Reading the interface of a minibinder for a DUF2383 protein

The starting design is a helical minibinder of 93 residues, modelled against a helical surface of a DUF2383 domain-containing protein from Sporocytophaga. Nothing here has been tested at the bench: the structures and all effects on binding are computed.

Target sequence: MKETFELVSGVNSLIRTLNDRFSFFKELIGMTENNAFQNISSTNCSQSKVLQKELLKYSDETAEEAGTSFSSDSKRFWIKLKDNITGTSLNTIFQEAIKVEKNTLKAYQEILGLNLPSDLKNLISGQYFLIEKNYKELTLLEQEYSDA

Starting design: MDEELIEKIKKMNAKELMKEIEKLLNDPSYSDEDKYWLKFLKIILEDGFEDAELDIFLLKNALKNSKDLAPIVAALMARVIEWQEEALKKEKQ

Structure prediction before any mutation:
Amino acid sequence: MKETFELVSGVNSLIRTLNDRFSFFKELIGMTENNAFQNISSTNCSQSKVLQKELLKYSDETAEEAGTSFSSDSKRFWIKLKDNITGTSLNTIFQEAIKVEKNTLKAYQEILGLNLPSDLKNLISGQYFLIEKNYKELTLLEQEYSDA
Amino acid sequence: MDEELIEKIKKMNAKELMKEIEKLLNDPSYSDEDKYWLKFLKIILEDGFEDAELDIFLLKNALKNSKDLAPIVAALMARVIEWQEEALKKEKQ
């Protein structure tokens, strides 16, 4: 009973984090003519949707309930994103995107530190590696544009 | 072999598309990227039009920019785009 609540709470936290990730990259779609960044943003957007759906079988919330909550709780990121849109360089947008990915990976690392059932541990570990791959691609792309 | 299935996919309804997607998800020869797009298509077919315009955009962007998608996965993505566009037009009528 107590472990079940902590497990469900951890899964709900990942779903909320993925909703924040989805919303952030959804807002970035179309903001730049850089095709590589557009592709990473679109991929992270669709990926967050898929990863969320996979976690719902371990949750007592719907994605809709979690998503509604996240838009209010993510105001700091949205305010910062809005400032980036209205006059901020592409390099600053890259920095914010890297920060979102770091926070997402941190949330995954925290739940992977819990005593998870094997099927859930395998799922979350697989999701972590996919996000980490995209994070590494994003950091390489940011480095390329910083050097230009 | 795959070319015949690709031509069939162009005419499949949602039920037939779901059946094919599930077959491919159970086939270990497909890449992790292929499987994530197949899972995305499954969500669209199961959940319907939560945000069809965004879903169409994401699928079109993937087809434009991804270079390692299996041809059959790309065909499924293209067919789901058509299905969503057709359904959106009917709702406007």
């Amino acid at each position: 009973m107590k472990e079940t609540f902590e497990l469900v709470s951890g899964v709900n936290s990942l779903i909320r984090t993925l909703n924040d990730r989805f919303s952030f990259f959804k807002e970035l779609i179309g903001m730049t003519e850089n095709n590589a960044f557009q592709n990473i943003s679109s991929t992270n957007c669709s990926q967050s949707k898929v990863l969320q759906k996979e976690l719902l079988k371990y949750s007592d919330e719907t994605a809709e309930e979690a998503g509604t909550s996240f838009s209010s709780d993510s105001k700091r990121f949205w305010i910062k994103l809005k400032d980036n849109i209205t006059g901020t360089s592409l390099n600053t947008i890259f920095q914010e995107a890297i920060k979102v990915e770091k926070n997402t990976l941190k949330a995954y690392q925290e739940i992977l530190g819990l005593n998870l059932p094997s099927d859930l541990k395998n799922l979350i570990s697989g999701q972590y590696f996919l996000i980490e791959k995209n994070y590494k691609e994003l950091t390489l792309l940011e480095q390329e544009y910083s050097d230009a | 072999m795959d070319e015949e299935l690709i031509e069939k996919i162009k005419k499949m309804n949602a039920k037939e598309l779901m059946k094919e997607i599930e077959k491919l998800l159970n086939d270990p020869s497909y890449s992790d990227e292929d499987k994530y797009w197949l899972k995305f298509l499954k969500i669209i077919l199961e959940d319907g039009f939560e945000d069809a315009e965004l879903d169409i955009f994401l699928l079109k962007n993937a087809l434009k920019n991804s270079k390692d998608l299996a041809p059959i996965v790309a065909a499924l993505m293209a067919r789901v785009i058509e299905w969503q566009e057709e359904a959106l037009k009917k709702e406007k009528q």

The binder meets the target mainly through its third and fourth helices. On helix 3, Y36, W37, F40 and I43 cover a stretch of the target that includes S46, K49 and V50. On helix 4, L54 rests on the target's F22 and K26, F57 on I29, and L58 on S42, C45 and S46, while N61 and N65 reach S42 and N39. Salt bridges join the binder's K39, D47, D51 and D55 to the target's E54, K53, K26 and K49, respectively. Each candidate is made from the working design, the best so far, and compared with it.

What happens with D to Y at position 47? The candidate ranks worse and is set aside. The binder's D47, on helix 3, forms a salt bridge with the target's K53. Tyrosine removes the negative charge and adds a large ring, either of which could be the trouble, but the candidate has no reliable pose in which to check.

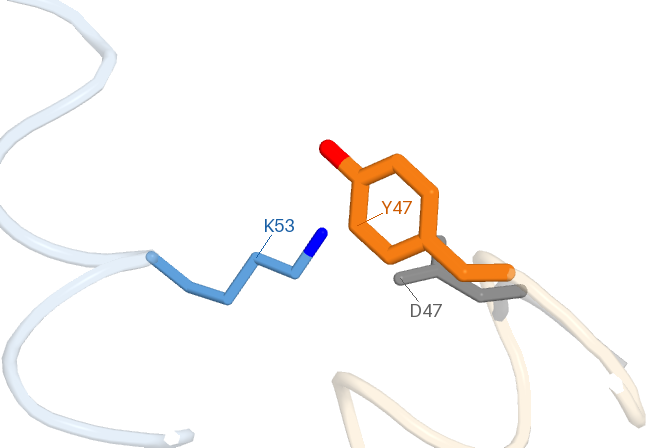
D to Y at position 47 beside the target's K53, with the old side chain in gray, the new one in orange and target residues in blue. These views use one predicted model apiece and draw its polar contacts as dashes; only those that persist from model to model count as bonds in the text.

How does F to Q at position 57 fare? Predicted affinity holds about level, and the working design keeps F57. Glutamine lies against the target's I29 just as phenylalanine does, which suggests that this helix 4 site can accept a polar side chain. A close approach of like charges, between the binder's E50 and the target's E64, also disappears.

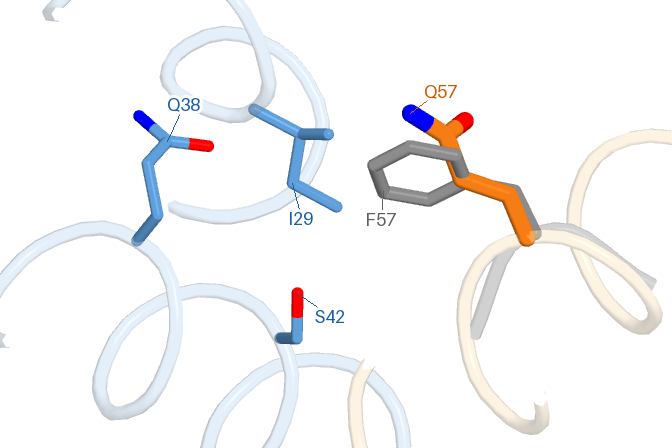
F to Q at position 57, with the target's I29, Q38 and S42.

What comes of I to A at position 6? Predicted affinity rises, and this candidate becomes the working design. Position 6 lies on helix 1, and neither side chain makes lasting contact with the target. The binder's E50 no longer sits close to the target's E64, but that also happens with Q57, to no benefit. The contacts leave the gain unexplained.

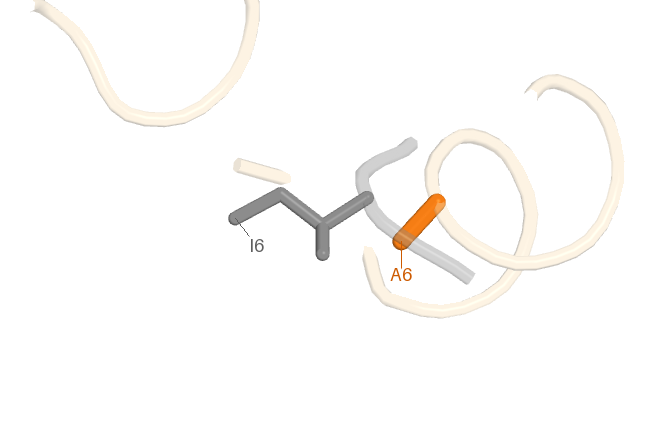
I to A at position 6, with no target residue near enough to draw.

What does N to S at position 65 do? It makes a poorer predicted binder, so N65 stays. The asparagine, on helix 4, touches the target's N39, whereas serine holds no steady contact. Both are polar, so the likely difference is reach: serine seems too short to span the gap.

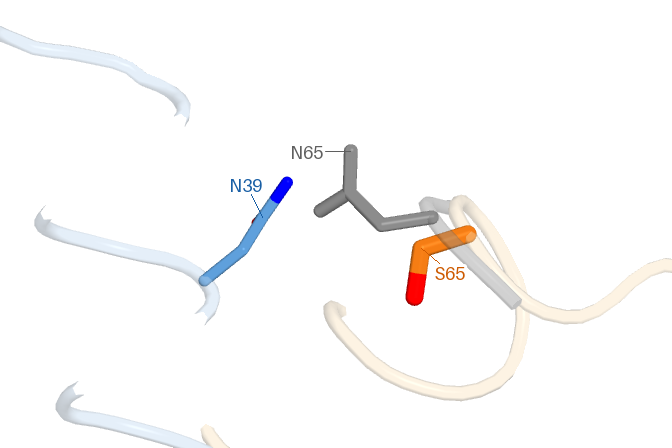
N to S at position 65, with the target's N39.

And I to H at position 43? The candidate ranks far worse and is dropped. The binder's I43, on helix 3, nestles against the target's V50, K49 and K53. Lysine is charged at its tip but has a nonpolar stem, so these residues can offer a greasy seat. A flat, polar histidine ring probably fits it badly, although the resulting pose is too uncertain to show how.

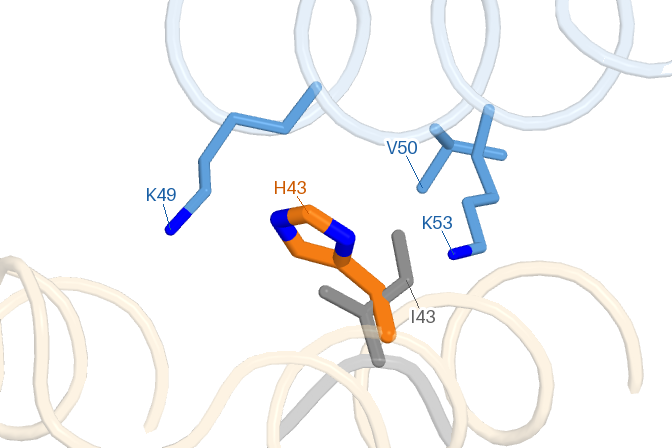
I to H at position 43, with the target's K49, V50 and K53.

Does F to L at position 40 make a difference? In rank it makes almost none, and F40 remains. Leucine keeps this helix 3 position's contacts with the target's S46 and V50 but loses K49. Nearby, the binder's I43 leaves K49 and L58 leaves S46, while its F49 picks up K49 and its E50 meets F22 and K26. These shifts may roughly cancel.

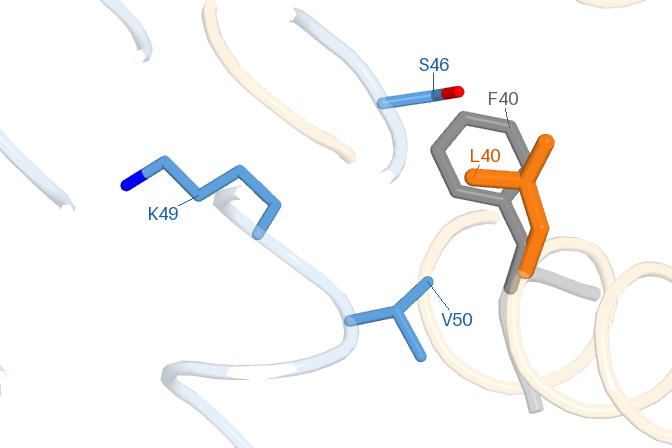
F to L at position 40, with the target's S46, K49 and V50.

What follows from L to I at position 58? Predicted affinity rises sharply, and the swap joins A6 in the working design. Isoleucine keeps the helix 4 contacts with the target's S42 and S46 and gives up C45. The binder's F57 now touches S42, while its D47 loses the bridge to K53 and N65 loses N39. Isoleucine branches closer to the backbone than leucine and may seat the helix differently against these small residues, but the contacts alone do not account for so large a gain.

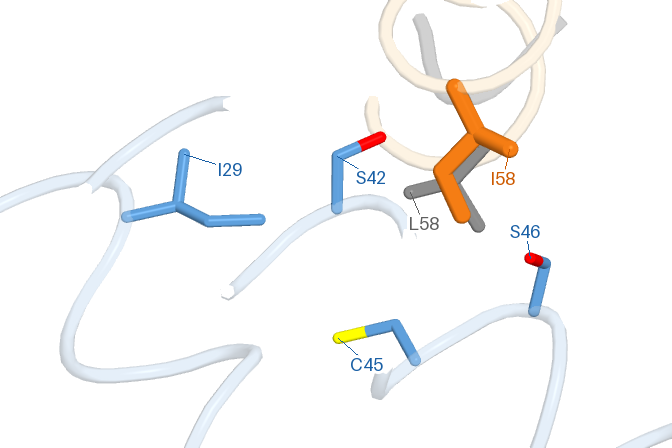
L to I at position 58, with the target's I29, S42, C45 and S46.

How does F to M at position 40 compare? It underperforms in silico and is not kept. Methionine touches the same target residues as phenylalanine, S46, K49 and V50, while the binder's I43 slips off K49. Leucine causes that slip too with no penalty, in an earlier working design, so it is a weak explanation. Perhaps a thin, flexible chain fills this spot less firmly than a ring or a branched one.

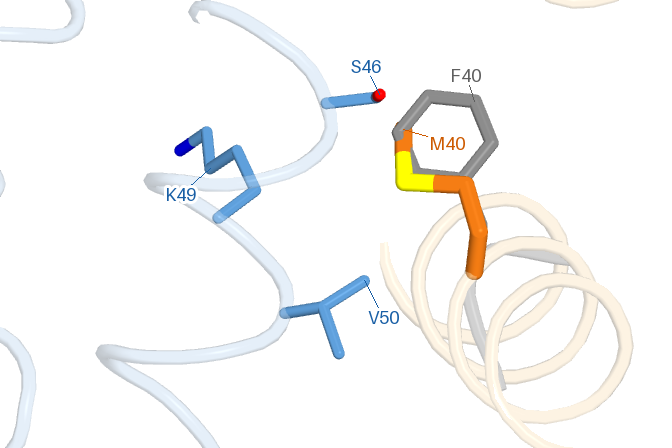
F to M at position 40, with the target's S46, K49 and V50.

What about I to Q at position 58? This is a much poorer predicted binder, and I58 stays. Isoleucine sits against the target's S42 and S46, but with glutamine the complex cannot be placed with confidence. Although an amide might seem a natural partner for serines, its long, flexible side chain may fail to settle here.

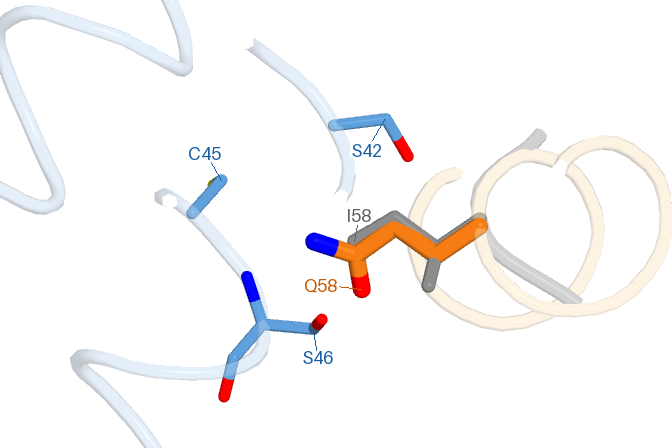
I to Q at position 58, with the target's S42, C45 and S46.

Where does L to F at position 54 lead? The candidate ranks about the same, leaving L54 in place. On helix 4, phenylalanine preserves leucine's contacts with the target's F22 and K26 and extends to I29 and C45. This largely nonpolar patch appears to have room for a ring, yet touching more of it brings no predicted gain.

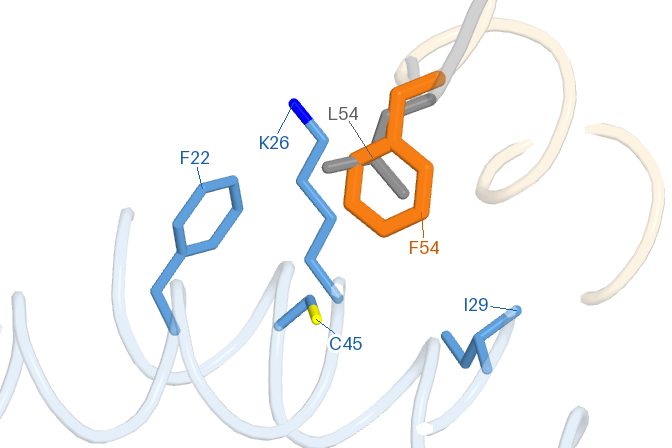
L to F at position 54, with the target's F22, K26, I29 and C45.

What is the effect of F to L at position 57? Predicted affinity falls, so the swap is discarded. In the current working design, F57 spans the target's I29, Q38 and S42, whereas leucine reaches only I29. Losing the polar neighbours may be the cost. Glutamine is tolerated with only the I29 contact, but that comparison predates I58, when phenylalanine also touches I29 alone.

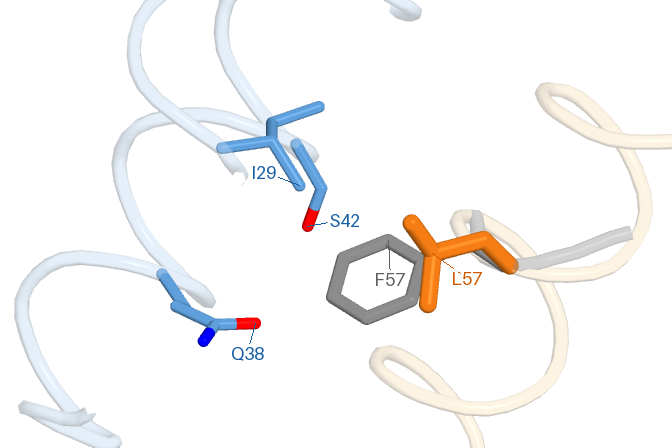
F to L at position 57, with the target's I29, Q38 and S42.

How does the model treat I to R at position 43? Predicted affinity falls steeply, and I43 is retained. Arginine abandons the target's V50 and K53 and, while still touching K49, brings a positive charge close to that lysine's own. The binder's D47 regains its bridge to K53, and F57 loses Q38. Repulsion probably contributes, but the histidine result suggests a broader preference for a compact, nonpolar side chain.

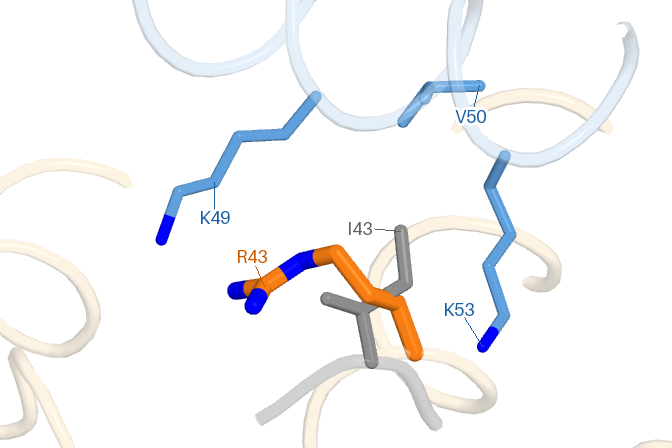
I to R at position 43, with the target's K49, V50 and K53.

What does Y to M at position 36 bring? The candidate outperforms the working design in silico and replaces it. By this stage Y36, on helix 3, lies against the target's S46, Q47 and V50, with hydrogen bonds to S46 and the backbone of Q47. Methionine keeps only the packing against Q47 and V50. Elsewhere, the binder's D47 bridges to K53, N61 touches S42 and N65 returns to N39, while F57 leaves Q38 and S42 and I58 leaves S46. A slimmer nonpolar side chain may let the binder settle in a way that outweighs the lost hydrogen bonds.

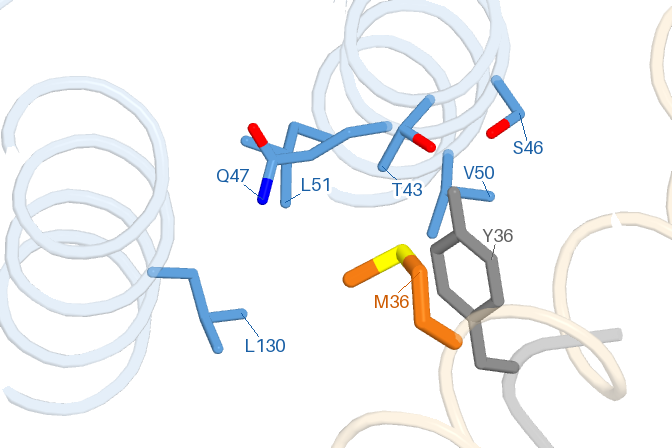
Y to M at position 36, with the target's T43, S46, Q47, V50, L51 and L130.

How does S to K at position 66 turn out? It ranks worse and is not carried forward. Neither side chain at this loop position stays in touch with the target, so the effect is presumably indirect. The binder's D55 loses its bridge to the target's K49, and N65 loses N39. New contacts from W37 to T43, F57 to Q38 and N61 to N39 apparently do not compensate.

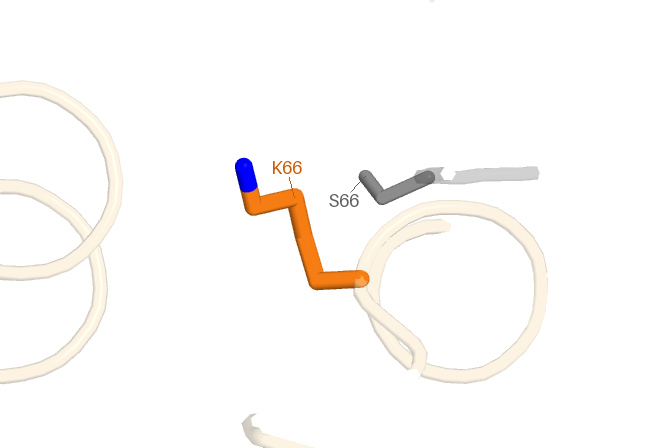
S to K at position 66, with no target residue close enough to appear.

What changes with E to Q at position 91? Predicted affinity is essentially unmoved, and E91 stays. This helix 5 position makes no regular contact with the target before or after, so its negative charge seems to matter little to the interface.

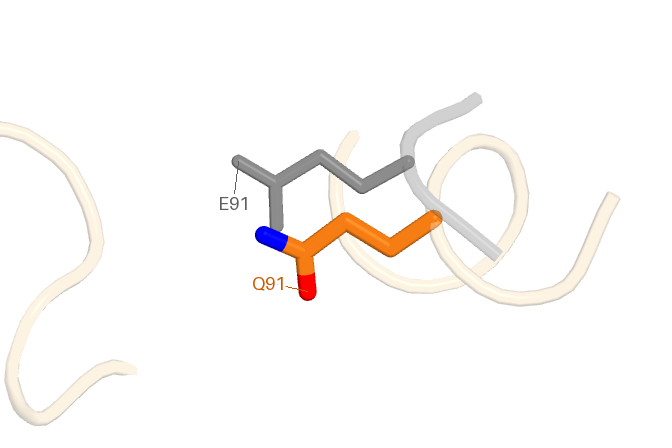
E to Q at position 91, with no target residue in drawing range.

And M to L at position 36? The two rank about equally, and M36 is kept. Leucine rests on the target's Q47 and V50 just as methionine does. That supports the idea that a medium-sized nonpolar side chain suffices here, with no special need for sulfur.

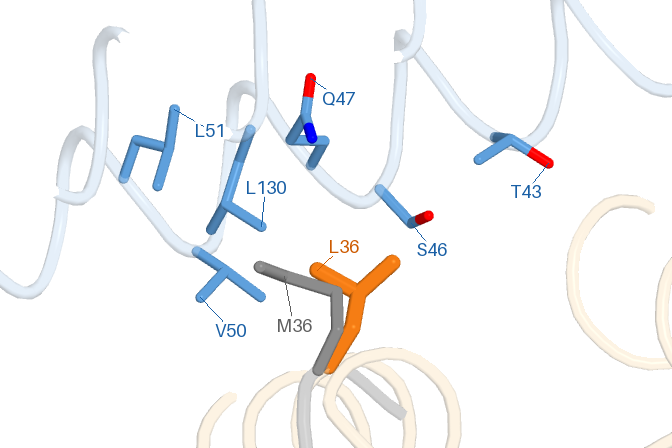
M to L at position 36, with the target's T43, S46, Q47, V50, L51 and L130.

What results from I to H at position 58? The candidate is about as good a predicted binder, and the working design is unchanged. Isoleucine now touches only the target's S42. Histidine lies against S42, C45 and S46 and hydrogen-bonds to S42, including its backbone. Meanwhile, the binder's D32 gains contact with L130 and its D51 loses the bridge to K26, which may offset the new bonds. Since histidine is tolerated, polarity alone is unlikely to explain the glutamine result.

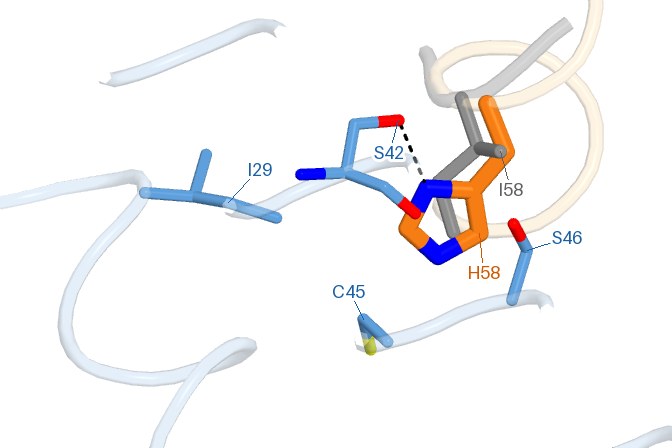
I to H at position 58, with the target's I29, S42, C45 and S46.

The best design overall carries I to A at position 6, Y to M at position 36 and L to I at position 58. It ranks far better than the start, and its interface is predicted with confidence.

Final design: MDEELAEKIKKMNAKELMKEIEKLLNDPSYSDEDKMWLKFLKIILEDGFEDAELDIFILKNALKNSKDLAPIVAALMARVIEWQEEALKKEKQ

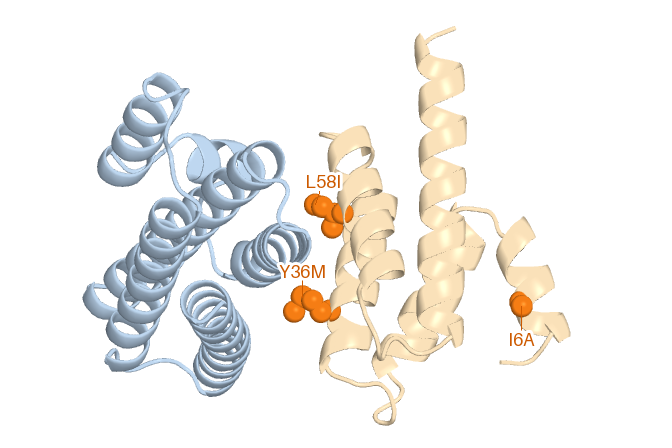
The whole final complex, with the target in pale blue, the binder in pale orange and the side chains that differ from the start as orange spheres.

For this target, the predictions favor nonpolar packing from helices 3 and 4, accompanied by salt bridges. On the binder's helix 3, they favor isoleucine at 43 against the target's K49, V50 and K53, methionine or leucine at 36 against Q47 and V50, and phenylalanine or leucine at 40 over S46 and V50. On helix 4, position 58 faces S42 and does best with isoleucine or histidine. Position 54 takes leucine or phenylalanine beside F22 and K26, position 57 keeps phenylalanine against I29, and asparagine at 65 reaches N39. Aspartate at 47 is preferred to tyrosine opposite K53; the bridges from the binder's K39, D51 and D55 persist but are never directly varied. Away from the target, alanine at 6 is favored for reasons that remain unclear.

The predictions argue most strongly against histidine or arginine at 43 and glutamine at 58, and also against methionine at 40, leucine at 57, serine at 65 and lysine at 66. They favor fit over sheer extent of contact, since each swap retained at the interface touches less of the target than the residue it replaces.